Mutations in a minibinder against lysozyme g

The target was lysozyme g from Clupeocephala: MSTYAQEAKEDLPHINKYKDKIISAANNCNVPPSVVAGIISRETRGGRGAGFTSDGWGDNRNAFGLMQVDIRYHMPQGAWDSQTHIEQGIGILQYFLTDFKDKRPSWSAAQQLKGALAAYNMGTERMDYNNVDAHTTGGDYSADVLARAEFFKRNGY

The starting design was a 79-residue minibinder: DEEKAIAEFKKFIKENFEKLTVDEIIKEIMDASEKNGIDIIYVFASLNPVMEEKNPKKYEEVAKKFYEKVKGLLDKEPR

The predicted pose of the binder on its target:
């Protein structure tokens, strides 16, 4: 089991607290619940990440909620652990999914999703399209989230 | 301090959200931010749970109008 999958396993009981909200948000937005759970695991360890406050702030208050919505670019909606917040995060991912489908139509759906996940972390302005994770946090953001998503898919998401 | 100011403002909004108009709520948020030197987006986000719980439809109206007033503060690069 990869290090990413091991962290997802540790996070599972904590992410399960939000399971109904995650599944509802993902279904409403037509994104796999497993991918949403993967983002929440990578971003906040299920609301337990280092530097994440009890009222949902991370990244020195630049990022809000379970999905770590960046307040320099977005006005936060809903409570930090609400379905409204999770749907806002998914909306940001969907913006990038649409962008990749328009600009990289020859990429597979999997390549477009991986690109959109990398863009969720870093945006597209400085992205290396030959290696979408090259400049993401840790150099592995999209790979990490996808590995966690595979774990959550097999564990009720 | 900032934590105390936010807690006091949460209480004020909890007690008054239904009584005040949308424009009055936005003015109170802007005034609280200015008086206390607190980032206005942070103030708004801290109030989201209280406003949404009290009246989800009115919260939506406040959020839409608040966004129109502060959208110029947001960075233009998508993330």
């Amino acid at each position: 089991m990869s290090t990413y999958a091991q962290e997802a396993k540790e996070d599972l009981p904590h992410i399960n607290k939000y399971k109904d909200k995650i599944i509802s948000a993902a279904n409403n937005c037509n994104v796999p619940p497993s991918v949403v759970a993967g983002i929440i695991s990578r971003e906040t360890r299920g609301g337990r990440g280092a530097g994440f406050t009890s009222d949902g702030w991370g990244d020195n208050r630049n990022a809000f909620g379970l999905m770590q919505v960046d307040i320099r670019y977005h006005m936060p909606q809903g409570a930090w652990d609400s379905q409204t917040h999770i749907e806002q995060g998914i909306g940001i991912l969907q913006y990038f999914l649409t962008d990749f489908k328009d600009k990289r139509p020859s990429w597979s759906a999997a390549q477009q999703l991986k690109g959109a996940l990398a863009a969720y972390n870093m945006g597209t302005e400085r992205m290396d399209y030959n290696n979408v994770d090259a400049h993401t946090t840790g150099g592995d953001y999209s790979a990490d989230v996808l590995a966690r998503a595979e774990f959550f898919k097999r564990n009720g998401y | 301090d900032e934590e105390k100011a936010i807690a006091e403002f949460k209480k004020f909004i909890k007690e008054n959200f239904e009584k005040l108009t949308v424009d009055e709520i936005i003015k109170e948020i802007m005034d609280a931010s200015e008086k206390n030197g607190i980032d206005i987006i942070y103030v708004f986000a801290s109030l989201n749970p209280v406003m949404e719980e009290k009246n989800p439809k009115k919260y939506e109206e406040v959020a839409k109008k608040f966004y129109e007033k502060v959208k110029g503060l947001l960075d233009k690069e998508p993330r």

All structures and outcomes here were predicted by computation rather than measured.

The first variant was D75->K, in the binder's C-terminal loop, where the aspartate lay against target Y73 and shared a backbone hydrogen bond with target R72. With this mutation, binding was expected to increase greatly over the start. The lysine kept those contacts and also leaned on R72, so added packing or removal of the aspartate may have helped. This variant became the running best.

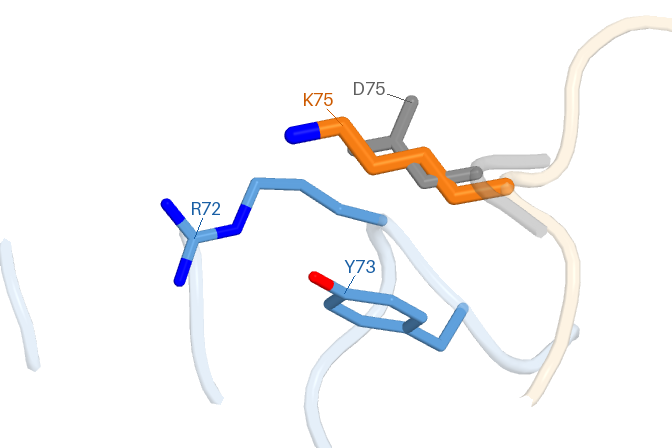
D75->K beside target R72 and Y73, with the old side chain gray, the new one orange and target residues blue. The close-ups each come from a single predicted structure, whose polar contacts are dashed; the text follows the consensus of the predictions, so the two can differ.

Y59->W changed a helix 4 tyrosine that hydrogen-bonded to the backbone of target G78. It was likely a setback and was dropped. Tryptophan found no lasting contact, probably because its bulkier ring could not place a donor where the hydroxyl had been.

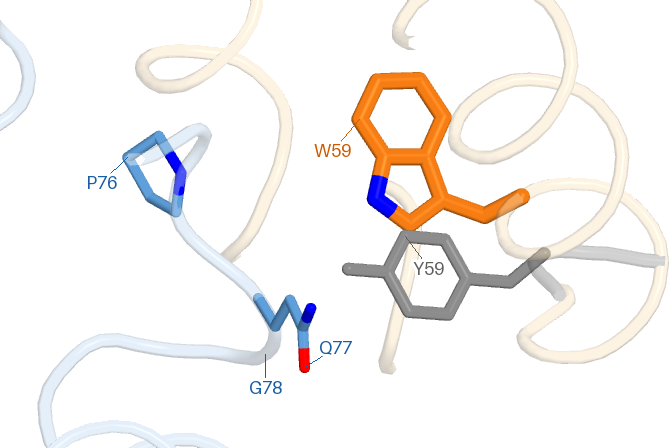
Y59->W beside target P76, Q77 and G78.

Y67->F removed the hydroxyl from a helix 4 ring resting on target M75. It left predicted binding essentially unchanged, and Y67 stayed. Phenylalanine covered M75 too, suggesting that the hydroxyl mattered little here.

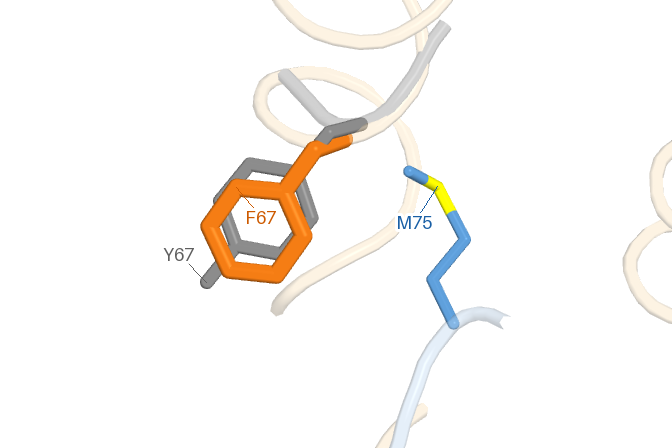
Y67->F beside target M75.

A63->Y, also in helix 4, replaced an alanine that only grazed target M75. Against the running best it likely won on binding, and it was carried forward. The tyrosine lay against target M75 and Q77 and hydrogen-bonded to the M75 backbone. A longer side chain plausibly occupied space that alanine had left open.

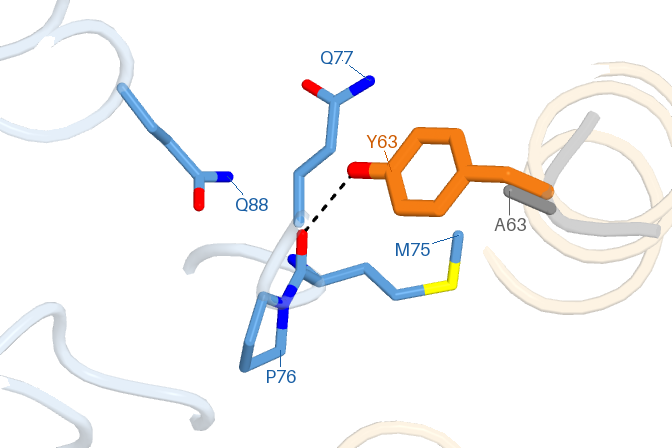
A63->Y beside target M75, P76, Q77 and Q88.

L74->R altered a loop leucine seated against target Y73 and H74. Per the model, binding moved sharply downward, so L74 stayed. The arginine lost both contacts and only skimmed target I71 and R72. The two target rings apparently suited a compact hydrophobic neighbor much better than a long, charged one.

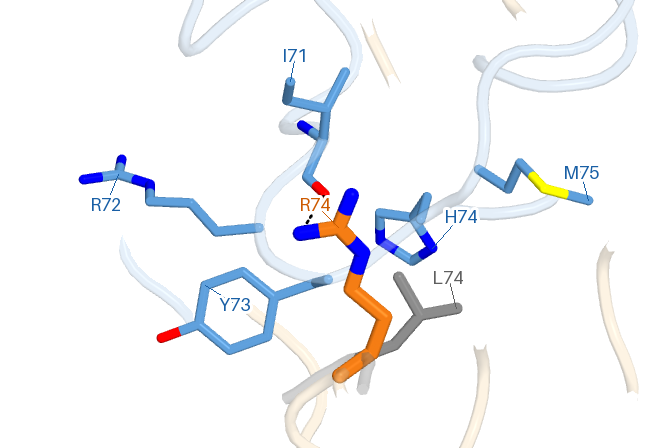
L74->R beside the target stretch from I71 to M75.

K75->I replaced the loop lysine that touched target R72 and Y73 and bonded to the R72 backbone. Binding was expected to stay level with the running best, which kept K75. Isoleucine preserved all these contacts, suggesting that the earlier gain here did not depend on positive charge.

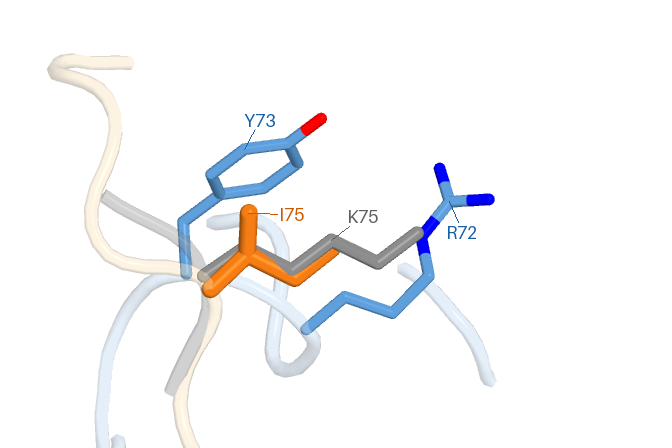
K75->I beside target R72 and Y73.

P78->K changed a loop proline that, in the running best, rested on target T124. It was likely a wash and was not kept. The lysine merely brushed target Y73, Y95 and F96, so the proline's contact was probably dispensable.

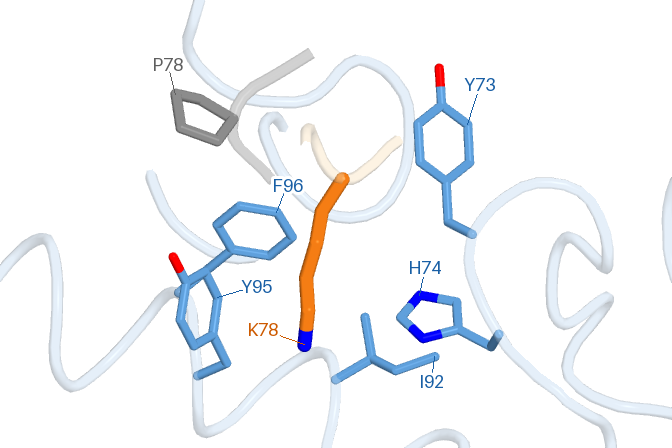
P78->K near target Y73, Y95 and F96, with the old binder laid onto the new pose.

P49->G removed a helix 3 proline that sat against target A79. It strengthened predicted binding and joined the running best. Glycine hardly reached A79, but binder A45 gained contact with target F64, and binder Y63 with target P76. Proline disrupts helical hydrogen bonding, so its removal may have let the helix settle more snugly.

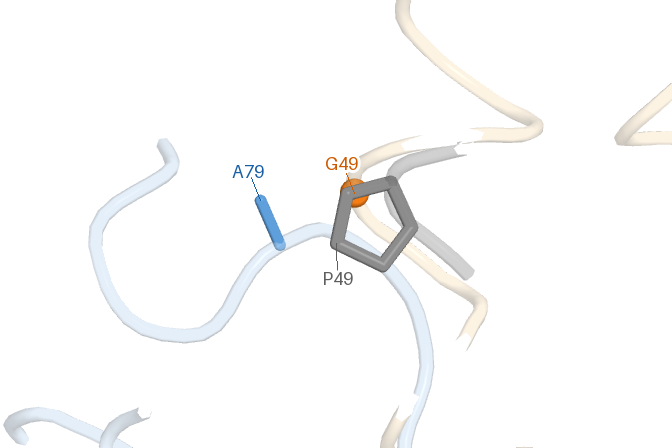
P49->G beside target A79.

F66->M exchanged a helix 4 ring that contacted target M75. Against the running best it likely tied on binding, and it was set aside. Methionine met M75 as well, so a flexible hydrophobic chain seemed to serve as well as an aromatic one.

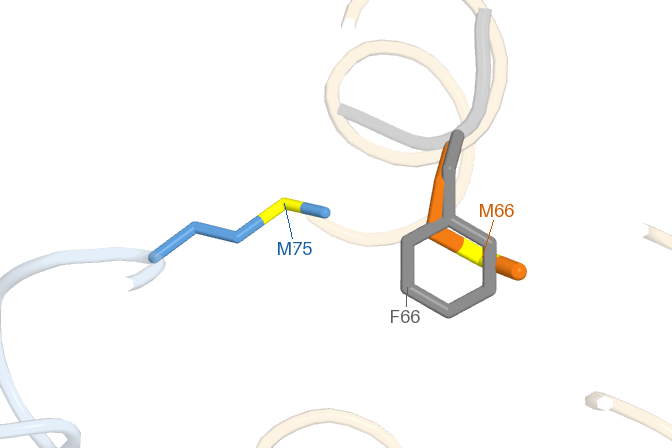
F66->M beside target M75.

S46->N lengthened a helix 3 serine that scarcely reached target W57. Per the model, binding moved neither up nor down, and the running best stood. Asparagine lay against W57 and hydrogen-bonded to it, but binder E52 lost a bond to the target A79 backbone and binder Y59 lost packing against target G78. These changes may have cancelled.

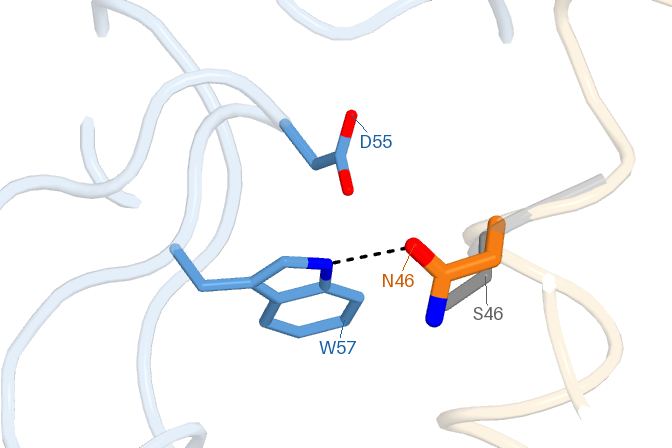
S46->N beside target D55 and W57.

I29->V shortened a helix 2 residue with no consistent target contact. Binding was expected to hold level, and I29 stayed. Valine was likewise away from the interface, which probably explained the indifference.

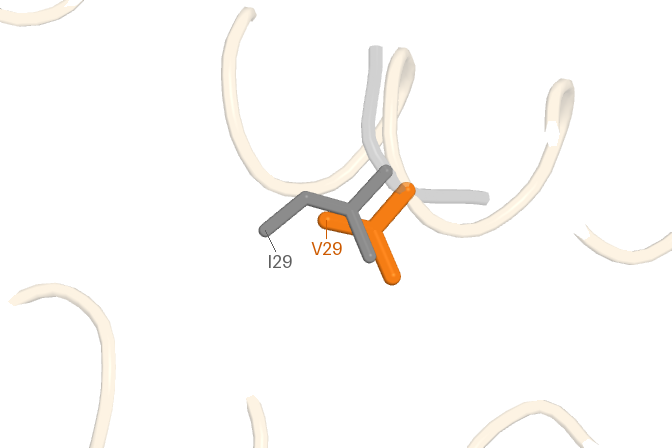
I29->V, with no target residue close enough to be drawn.

D39->W replaced a loop aspartate in only faint contact with target I71. It was likely a wash and was left behind. Tryptophan did settle against I71, so the contacts alone did not explain the lack of gain.

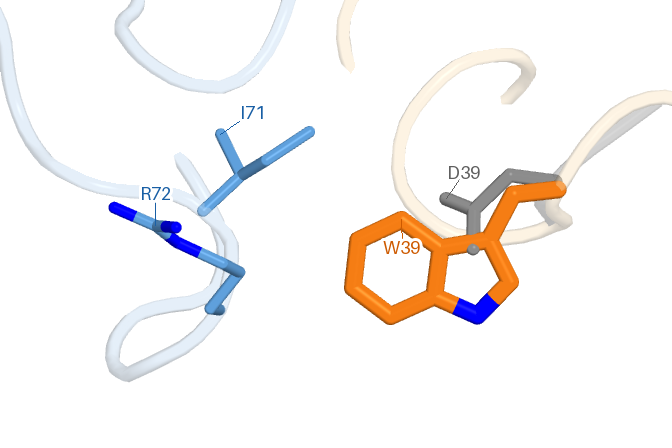
D39->W beside target I71 and R72.

The next variant combined I38->L + S46->N + F66->M + E77->W. Beforehand, loop residue I38 had no stable target contact, S46 grazed target W57, F66 lay against target M75, and loop residue E77 sat near the similarly negative target E125. Together the mutations strengthened predicted binding, and all four were carried forward.

Binder W77 nestled among target Y73, H74, Y95 and F96 and hydrogen-bonded to H74. Binder N46 bonded to target W57, M66 kept the contact with target M75, and L38 only brushed target R61. Elsewhere, binder V70 reached M75, and binder R79 gained backbone hydrogen bonds with target T124 and E125. Since S46->N and F66->M had each tied alone, trading charge repulsion for aromatic packing at position 77 was a plausible explanation. No variant isolated E77->W, however, so the credit belonged to the set.

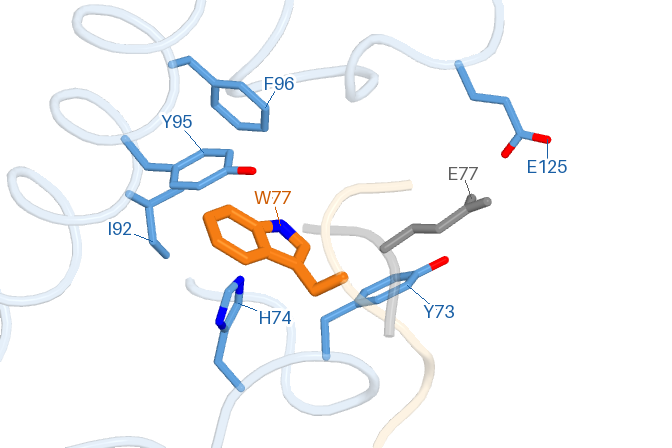
E77->W beside target Y73, H74, I92, Y95, F96 and E125.

N46->D put a charge on the helix 3 residue that touched and hydrogen-bonded to target W57. It likely tied with the running best on binding, so N46 stayed. Aspartate kept both interactions but sat near the negative target D55. Regained contacts elsewhere, including binder I41 with target M75, may have offset any repulsion.

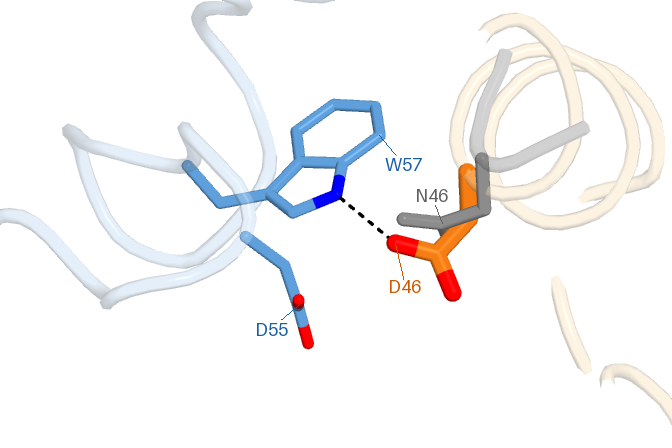
N46->D beside target D55 and W57.

Y63->Q replaced the helix 4 tyrosine that lay against target M75 and Q77 and bonded to the M75 backbone. Modelled binding moved neither up nor down, and Y63 was retained. Glutamine made only glancing contact with target M75, P76 and Q77, while binder I41 gained packing against P76. The earlier gain over alanine therefore could not be assigned confidently to the tyrosine's particular contacts.

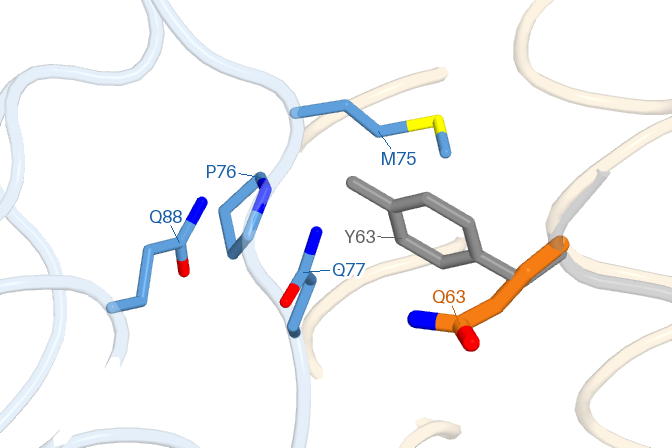
Y63->Q beside target M75, P76, Q77 and Q88.

E2->F changed a helix 1 glutamate that formed a salt bridge with target R61. Binding was expected to stay level, and E2 remained. Phenylalanine rested against R61, while binder Y42 lost its hydrogen bond to that arginine. Aromatic rings pair well with arginine, which perhaps compensated for the lost polar interactions.

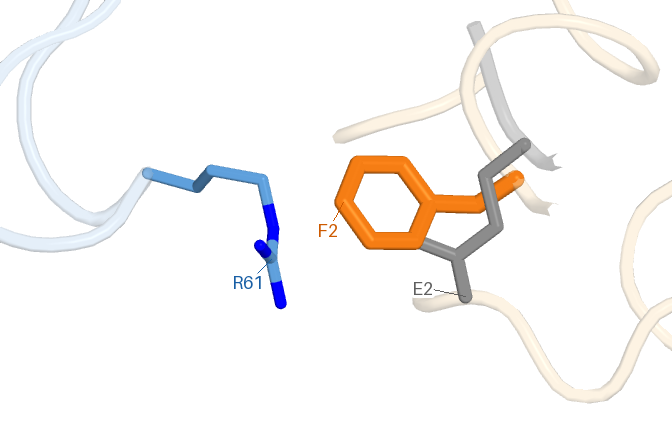
E2->F beside target R61.

L38->F enlarged the loop leucine that lightly touched target R61. It was likely a wash and was not adopted. Phenylalanine held no regular target contact, suggesting that this position contributed little directly.

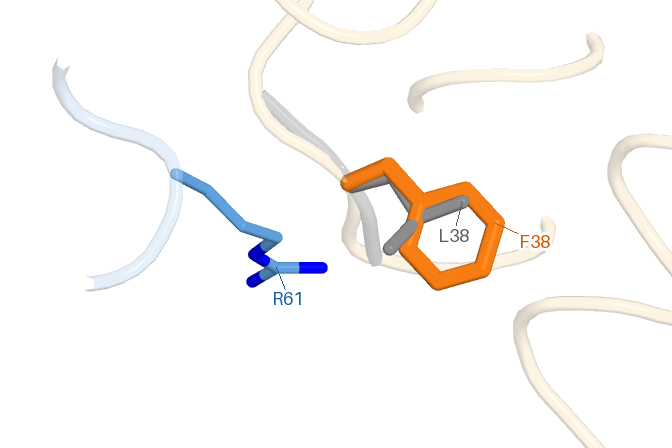
L38->F near target R61.

I41->V trimmed a helix 3 isoleucine lying against target I71. It left predicted binding about the same, and I41 stayed. Valine still reached I71, so the smaller branched side chain apparently sufficed.

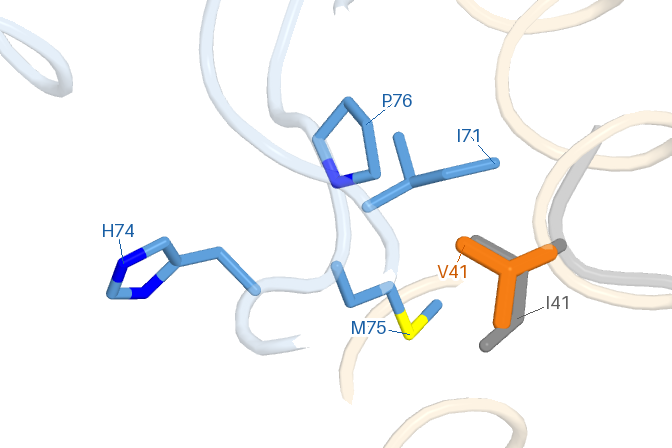
I41->V beside target I71, H74, M75 and P76.

The best design overall carried I38->L + S46->N + P49->G + A63->Y + F66->M + D75->K + E77->W. It was predicted to bind far better than the start, with a confidently modelled interface.

Its sequence was: DEEKAIAEFKKFIKENFEKLTVDEIIKEIMDASEKNGLDIIYVFANLNGVMEEKNPKKYEEVYKKMYEKVKGLLKKWPR

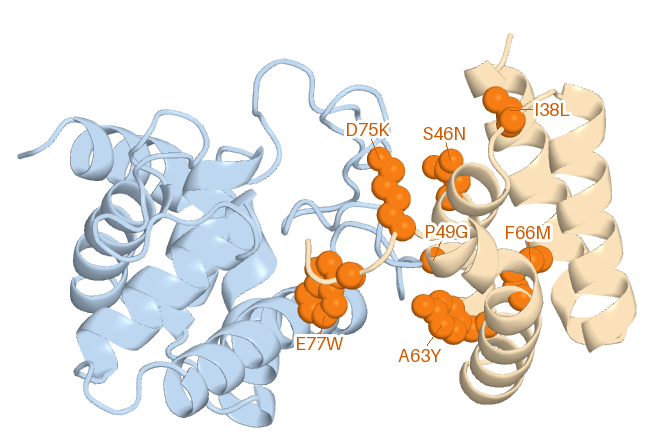
The final complex, with the target pale blue, the binder pale orange and side chains that differ from the start as orange spheres.

The predictions favored a binder that gripped the target loop from I71 to G78 through hydrophobic packing and hydrogen bonds to its backbone. Binder F44, Y63, M66, Y67 and V70 surrounded target M75, while binder N48, Y59 and Y63 bonded to the loop's backbone. Beside them, binder Y42, A45 and N46 covered target W57. Hydrophobic alternatives were tolerated at binder positions 41, 66 and 67, and position 63 favored tyrosine over alanine, with glutamine an adequate substitute.

In the binder's tail, the predictions favored leucine at 74 against target Y73 and H74, and lysine or isoleucine at 75 alongside target R72. As part of a combined change, they also favored tryptophan at 77 among the target's aromatic rings. They disfavored arginine at 74 and aspartate at 75 most strongly, followed by tryptophan at 59 and proline at 49, while extra bulk at positions 2, 38 and 39 brought no predicted benefit.